Improving a nanobody against an SSCRP protein from Clavicipitaceae

Target SSCRP protein: MLAIRMLASVAALATATHALTIRNAHVADFRLYGEQGCFADNQGIWTVISEDFAPNECKGLNGYVPRSIRNQDTNPGCTLSFYTDEACSTAGKRDCAPGQCCDSAQGWKAWSMVC

Starting nanobody (VHH): EVQLVESGGGLVQTGDSLRLSCAASGSLSDDYYMAWFRQAPGKQRELVARVFHGVLIQYADFAKVRFTISRDTAKQTVYLQMSSLRPEDTAVYYCAVFDGGDLYWGQGTQVTVSS

The predicted pose of the binder on its target:
């Protein structure tokens, strides 16, 4: 039985080029916690950039269901909101101010931003 | 200044796999993150996946099952493992780095999936 080794050296041409840059892309940071009170079960920082949303567009949390969120930073003139369902129903909506810890016993499932 | 080197794109058949790589050069802060976006013909650029600072990962809905993002922090490199590719995955795939409030883009790498 003859094993044919195909030595396909695909020399991928990698070029180092100037990155295209969007200046001032940052909009907000919020930290997710698995428990209420913005202390226990720190799940990490979610960064919102200008490319991430249209005004008041309903955005998911990718399966994370934090029971508290700290608005670490939100640009002036922008409003960060959280929702207790994935459809961004107004019944479960809460605006979360910069620096605020925003609790939900049932957990947050979506967010939106308007600037 | 941040420079991005992308590789791994190409022409493949439906059902194939590809692995994209992107290395960032230059000095990054302690809280940078990296991501993959894509732009299909006639569509707007959309998030595929990103790994935030820390452990949070976000996938677009279309990517959750078939794609895996990973990062090698020591190399400032992000990977996208794409499996079970479909013609609708045909797009230019862009590496992105968020650092210091700014978003840096790579030149993009073409992925074409034939039926």
């Amino acid at each position: 039985m003859l094993a044919i080794r195909m030595l396909a050296s695909v020399a991928a041409l990698a070029t180092a080029t100037h990155a295209l840059t969007i200046r001032n892309a940052h909009v907000a940071d919020f930290r997710l916690y698995g428990e209420q009170g913005c202390f226990a079960d720190n799940q990490g920082i979610w960064t919102v950039i200008s490319e991430d949303f249209a005004p008041n567009e309903c955005k998911g949390l990718n399966g994370y269901v934090p029971r508290s969120i700290r608005n670490q930073d939100t640009n002036p003139g922008c409003t960060l909101s959280f929702y207790t369902d994935e459809a961004c129903s107004t019944a479960g909506k809460r605006d979360c101010a910069p620096g605020q810890c925003c609790d939900s016993a049932q957990g947050w499932k979506a967010w939106s931003m308007v600037c | 200044e941040v420079q991005l080197v992308e590789s791994g794109g190409g022409l493949v058949q439906t059902g194939d796999s590809l692995r994209l790589s992107c290395a960032a050069s230059g000095s990054l802060s302690d809280d940078y993150y990296m991501a993959w976006f894509r732009q299909a013909p006639g569509k707007q650029r959309e998030l595929v996946a990103r790994v935030f600072h820390g452990v949070l990962i976000q996938y677009a809905d279309f990517a959750k099952v078939r794609f895996t993002i990973s990062r090698d922090t020591a190399k400032q490199t992000v990977y996208l493992q794409m499996s079970s590719l479909r013609p609708e995955d045909t797009a230019v795939y862009y590496c992105a780095v968020f650092d210091g409030g700014d978003l840096y883009w790579g030149q993009g790498t073409q992925v074409t999936v034939s039926s």

The site combined a target loop, Leu20 to His26, with a neighboring strand surface around target Trp46, Thr47 and Ile49. The nanobody's CDR3 and adjoining framework followed the loop through backbone hydrogen bonds. CDR1 touched target Thr47, while CDR2 covered target Trp46 and reached target Asp52, Asn62 and Tyr64.

All structures and outcomes here were computed, not measured in an assay. Each variant was made from, and compared with, the best design so far, called the working design. Numbering is sequential along each chain, not an antibody scheme, and residues belong to the binder unless marked as the target's.

1. Leu56Ile + Gln58Ile was predicted to be highly detrimental to binding relative to the starting design. In CDR2, Leu56 had nestled against target Leu32, Gln43, Gly44, Ile45, Trp46 and Tyr64, and Gln58 against target Trp46 and Asn62. The variant could not be placed reliably on the target, so its contacts were unknown and neither substitution could be singled out. Both were discarded.

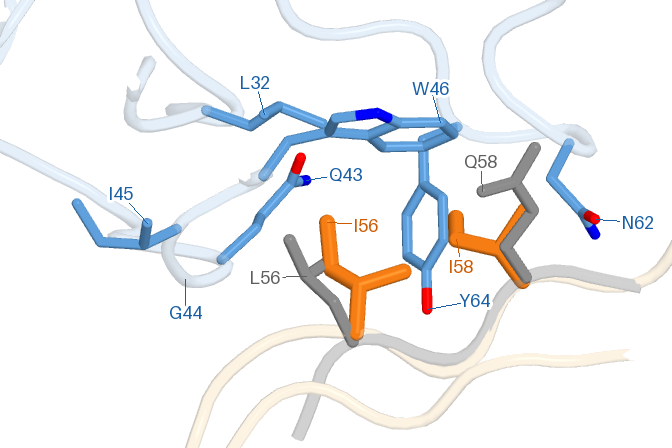
Leu56Ile + Gln58Ile overlaid on the earlier pose, with old side chains in gray, new ones in orange, and target Leu32, Gln43 to Trp46, Asn62 and Tyr64 in blue. In every panel, a dashed line is a polar contact in that particular model; only those that persist from model to model count as bonds in the text.

2. Engineering in Leu56Thr gave the target a far looser predicted partner. No dependable binding arrangement emerged. Threonine is shorter and more polar than leucine and branches closer to the backbone, so it probably could not fill the largely hydrophobic patch around target Leu32, Trp46 and Tyr64. Leu56 stayed.

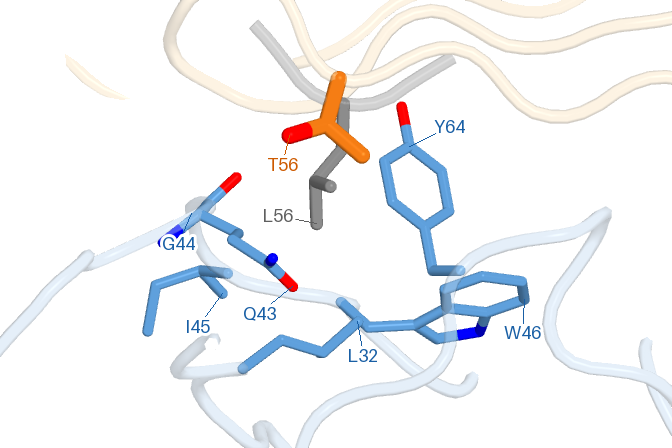
Leu56Thr overlaid on the earlier pose, among target Leu32, Gln43 to Trp46 and Tyr64.

3. When modeled, Tyr33Trp + Gln58Ile appeared to enhance binding. In CDR1, Tyr33 had rested on target Thr47 alone, whereas the larger Trp33 also hydrogen-bonded to it and reached target Ile49. Ile58 lay against target Trp46 and Asn62, as glutamine had. The broader ring was a plausible source of the gain, although the substitutions were not separated. Isoleucine's acceptance at 58 also cast suspicion on Leu56Ile in the first variant. This became the working design.

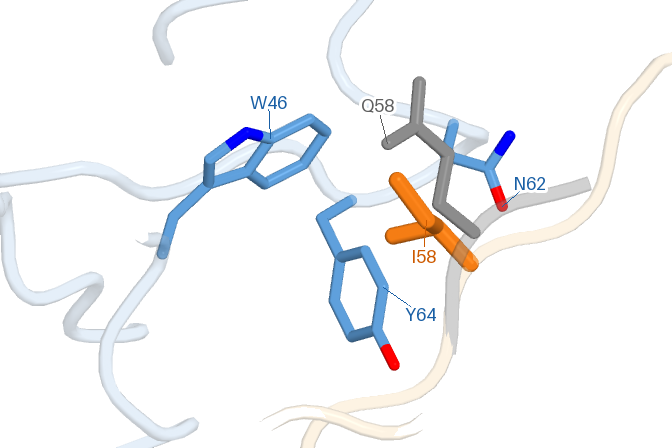
Gln58Ile beside target Trp46, Asn62 and Tyr64.

4. Introducing Val55His left predicted binding about the same. This CDR2 valine had only grazed target Gln43, and histidine made no consistent contact. A position so peripheral presumably had little to lose. Val55 was retained.

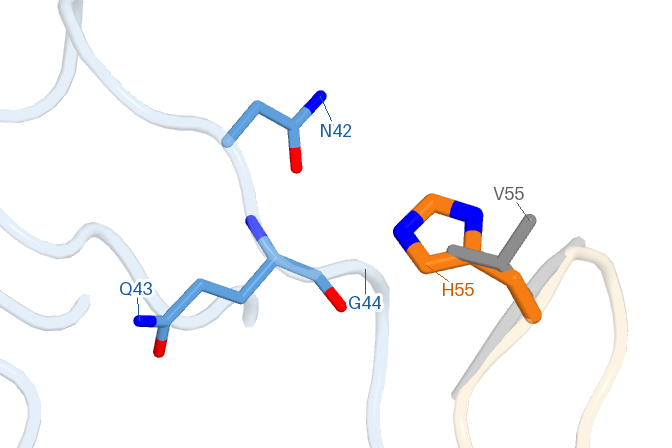
Val55His near target Asn42, Gln43 and Gly44.

5. With Phe52Asn, the binder was predicted to hold the target far less firmly. The CDR2 phenylalanine had covered target Trp46 and Thr47, and without it the binder's placement became uncertain. A small polar amide was probably a poor replacement for a broad nonpolar ring against tryptophan. Phe52 stayed.

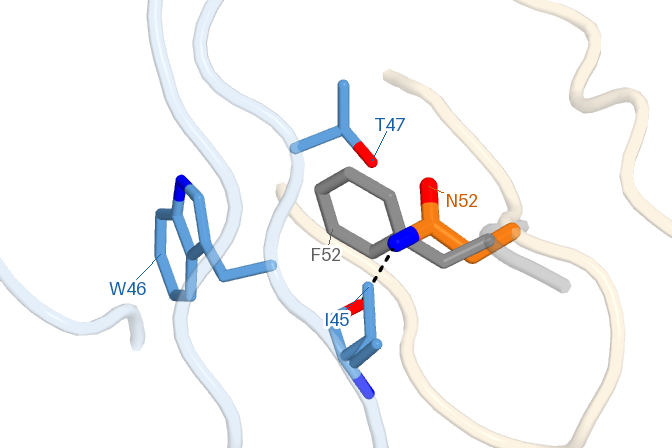
Phe52Asn beside target Ile45, Trp46 and Thr47.

6. Modeling suggested that, upon Trp33Tyr + Leu56Phe, the binder lost a great deal of affinity. The pair removed the tryptophan spanning target Thr47 and Ile49 and put a rigid ring where leucine had met target Gly44 to Trp46 and Tyr64. No trustworthy complex resulted. Crowding at 56 and reduced coverage at 33 could both have contributed, and neither change was kept.

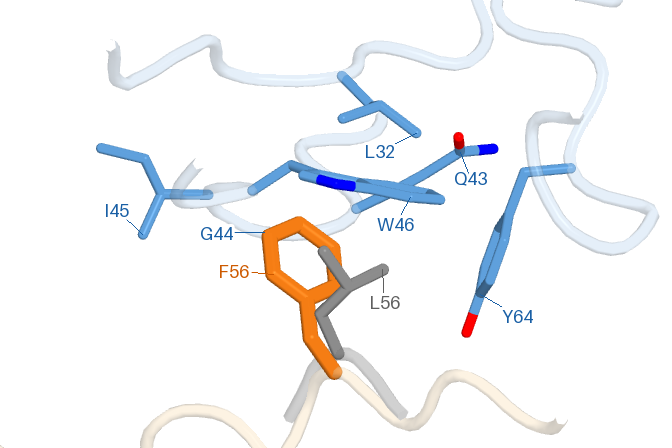
Leu56Phe overlaid on the earlier pose, among target Leu32, Gln43 to Trp46 and Tyr64.

7. Gly101Arg was predicted to benefit binding relative to the working design. In CDR3, Gly101 had formed backbone hydrogen bonds with target Ala25 and His26. Arginine kept only the first and brought its positive charge near target Arg23. Elsewhere, Leu103 gained packing against target Glu51, while Trp33 lost its hydrogen bond to target Thr47. These mixed changes did not readily explain the improvement. Arg101 was carried forward.

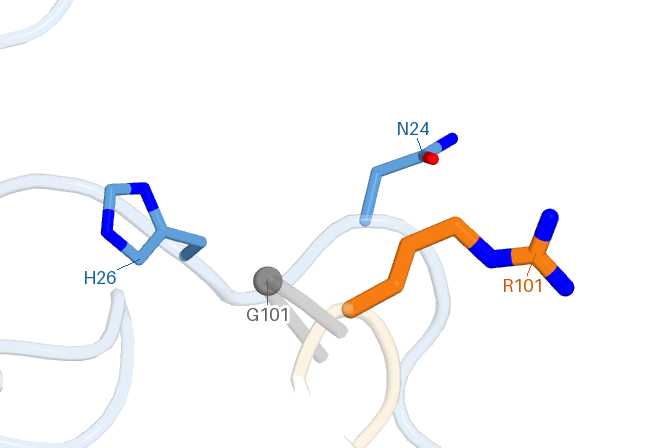
Gly101Arg near target Asn24 and His26.

8. Engineering in Asp31Asn + Tyr59Leu gave the target a tighter predicted partner. Asp31 in CDR1 had made no lasting contact, but Asn31 touched and hydrogen-bonded to target Asp29 and formed a backbone hydrogen bond with target Thr47. Exchanging a carboxylate for an amide plausibly removed repulsion and supplied a hydrogen bond donor. In CDR2, Leu59 preserved tyrosine's backbone bond to target Asn62. Leu103 lost its contact with target Glu51. The new contacts pointed toward Asn31 without isolating its effect, and both substitutions entered the working design.

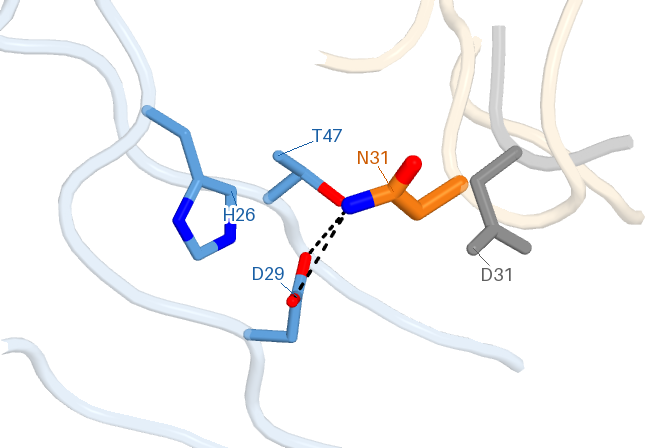
Asp31Asn beside target His26, Asp29 and Thr47.

9. When modeled, Leu56Ile + Tyr104Phe appeared to impair binding severely. Ile56 touched the same target residues as leucine. In CDR3, Phe104 rested on target Thr21, where tyrosine had only brushed target Leu20 and Thr21. The contacts offered no clear explanation, although the earlier losses involving position 56 suggested that leucine's exact shape mattered. The pair was dropped.

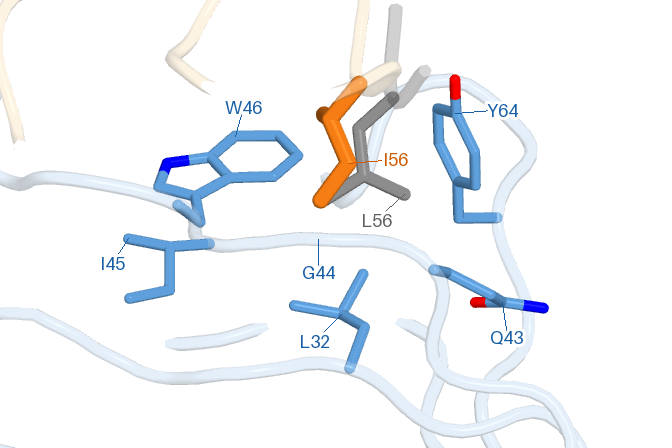
Leu56Ile among target Leu32, Gln43 to Trp46 and Tyr64.

10. Introducing Arg50His + Arg101Thr sharply lowered predicted binding. Arg50 in CDR2 had formed a salt bridge with target Asp52, and Arg101 a backbone bond with target Ala25. The variant's position on the target was unresolved. Histidine, shorter and mostly neutral, would be unlikely to preserve the salt bridge, but losing the favorable Arg101 may also have mattered. Both arginines stayed.

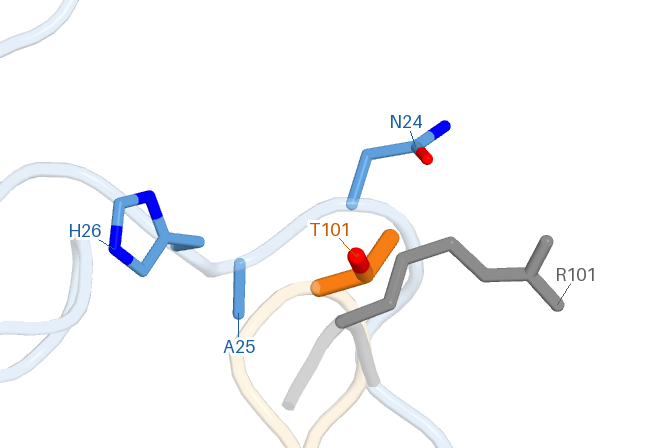
Arg101Thr overlaid on the earlier pose, near target Asn24, Ala25 and His26.

11. With Phe98Trp, the modeled binder held the target far less firmly. Either ring at this CDR3 position contacted target Ala25, His26, Thr47 and Ile49. However, two backbone hydrogen bonds disappeared, from Asn31 to target Thr47 and from Arg101 to target Ala25. The bulkier indole may have nudged neighboring parts of the interface apart while keeping its own contacts. Phe98 was retained.

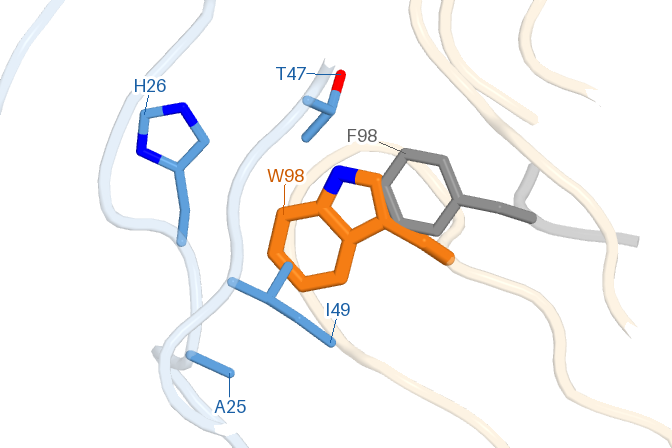
Phe98Trp among target Ala25, His26, Thr47 and Ile49.

12. Modeling suggested that, upon Asn31Leu + Tyr104Asp, the binder lost affinity. Leu31, whose side chain cannot hydrogen-bond, gave up asparagine's contacts with target Asp29 and Thr47, and Leu56 lost contact with target Gln43. Asp104 replaced a glancing contact with packing and a hydrogen bond at target Thr21. Tyr32 also reached target Thr47, and Arg101 added a backbone bond with target Asn24. These gains apparently failed to offset the losses, and the working design stood.

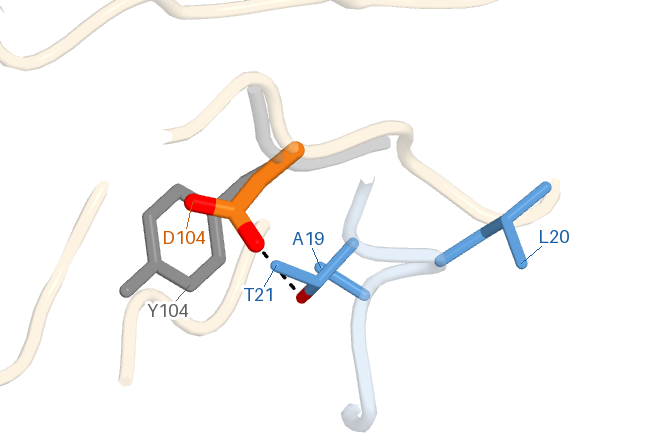
Tyr104Asp beside target Ala19, Leu20 and Thr21.

13. Ile58Asp was predicted to be strongly detrimental to binding. Isoleucine had lain against target Trp46 and Asn62, whereas the aspartate variant had no reliable placement. Because neutral, polar glutamine had also occupied this spot, the likely problem was burying a short, charged side chain against tryptophan. Ile58 stayed.

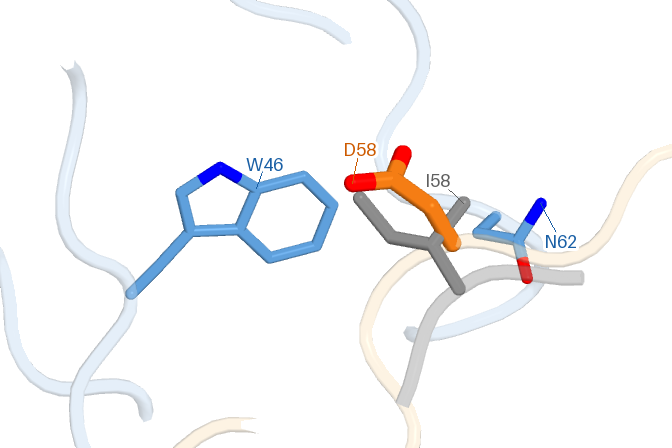
Ile58Asp overlaid on the earlier pose, beside target Trp46 and Asn62.

14. Engineering in Phe52Ile + Leu59Val gave the target a much looser predicted partner. Phe52 had covered target Trp46 and Thr47, and Leu59 had made a backbone bond to target Asn62. The new complex was too uncertain to interpret. Together with Phe52Asn, this suggested that position 52 needed a ring as well as hydrophobicity, although valine at 59 may have contributed. Neither was kept.

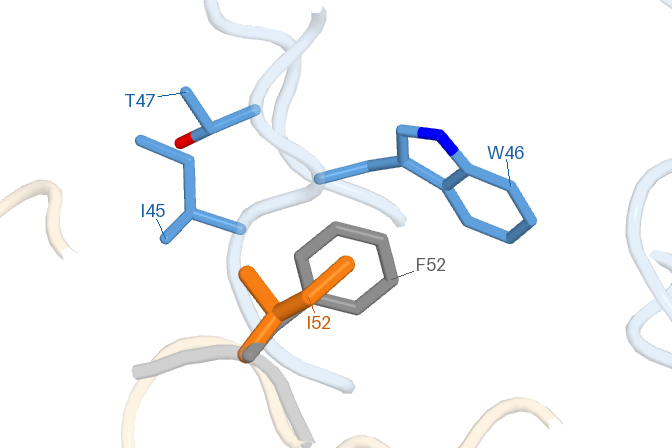
Phe52Ile overlaid on the earlier pose, beside target Ile45, Trp46 and Thr47.

15. When modeled, Asn31Asp + Arg101Gly appeared to impair binding greatly. Both restored starting residues. Asp31 no longer engaged target Asp29 or Thr47, consistent with repulsion between the aspartates, and Leu56 lost contact with target Leu32. Gly101 recovered its backbone bond with target His26, and framework Trp105 regained packing on target Ile22. The result agreed with the earlier gains without apportioning the loss, and Asn31 and Arg101 stayed.

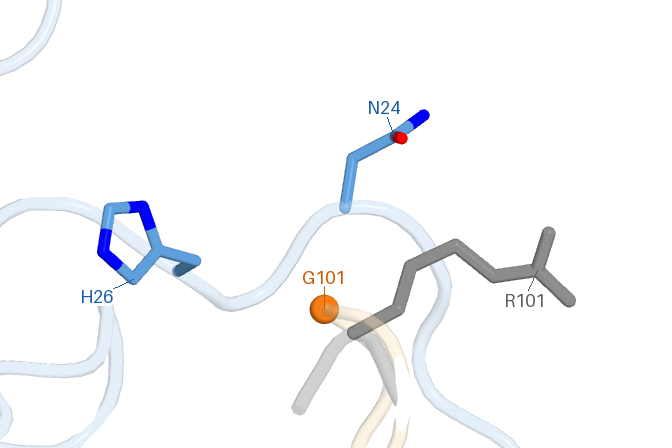
Arg101Gly near target Asn24 and His26.

16. Introducing Gly100Phe + Tyr104Gln steeply lowered predicted binding. Both CDR3 positions remained marginal, with 100 skimming target His26 and 104 skimming target Leu20 and Thr21. Yet the binder shifted, Asn31 lost its hydrogen bonds to target Asp29 and Thr47, and Phe98 left target Ala25. Glycine's flexibility may have helped seat the loop, though its role was not isolated. The pair was discarded.

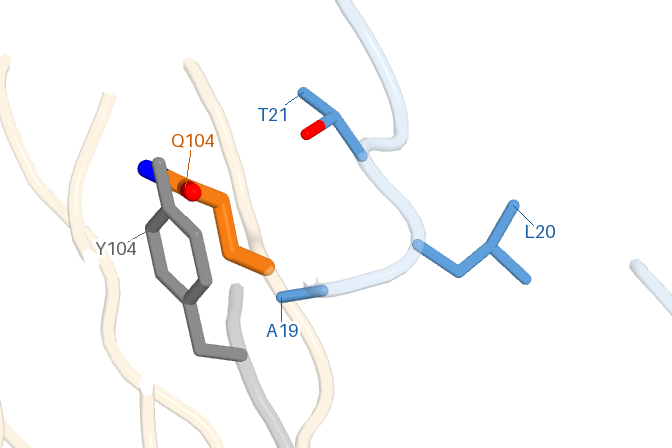
Tyr104Gln beside target Ala19, Leu20 and Thr21.

The best design overall was variant 8, carrying Asp31Asn + Tyr33Trp + Gln58Ile + Tyr59Leu + Gly101Arg. It was predicted to bind far better than the starting nanobody, with a confidently modeled interface.

Final sequence: EVQLVESGGGLVQTGDSLRLSCAASGSLSDNYWMAWFRQAPGKQRELVARVFHGVLIILADFAKVRFTISRDTAKQTVYLQMSSLRPEDTAVYYCAVFDGRDLYWGQGTQVTVSS

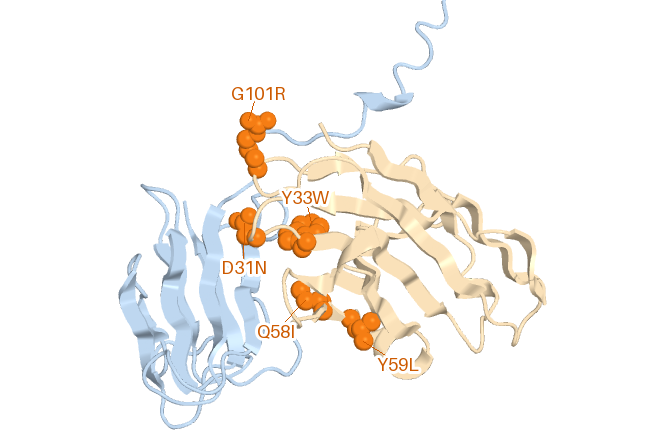
The final complex, with the target in pale blue, the binder in pale orange and side chains that differ from the start as orange spheres.

Against this target, the predictions favored a closely fitted hydrophobic CDR2 around target Trp46: phenylalanine at 52, leucine at 56 and an uncharged residue such as isoleucine at 58. Trp33 and Phe98 supplied aromatic cover for target Thr47 and Ile49. The target's acidic residues were best matched by a neutral hydrogen bond donor, Asn31, at target Asp29 and a positive charge, Arg50, at target Asp52.

The favored design also bonded through the backbone, from Ile57 and Leu59 to target Tyr64 and Asn62, and from Arg101, Leu103 and Trp105 to the target loop, where Asp102 paired with target Arg23. Arginine was preferred to glycine at 101 for reasons the contacts left unclear, while position 55 tolerated histidine.

The predictions disfavored small polar residues at 52 or 56, aspartate at 58 and a larger ring at 98. Paired substitutions argued more tentatively against reshaping Leu56 or replacing Asn31, Arg50, Gly100 or Tyr104.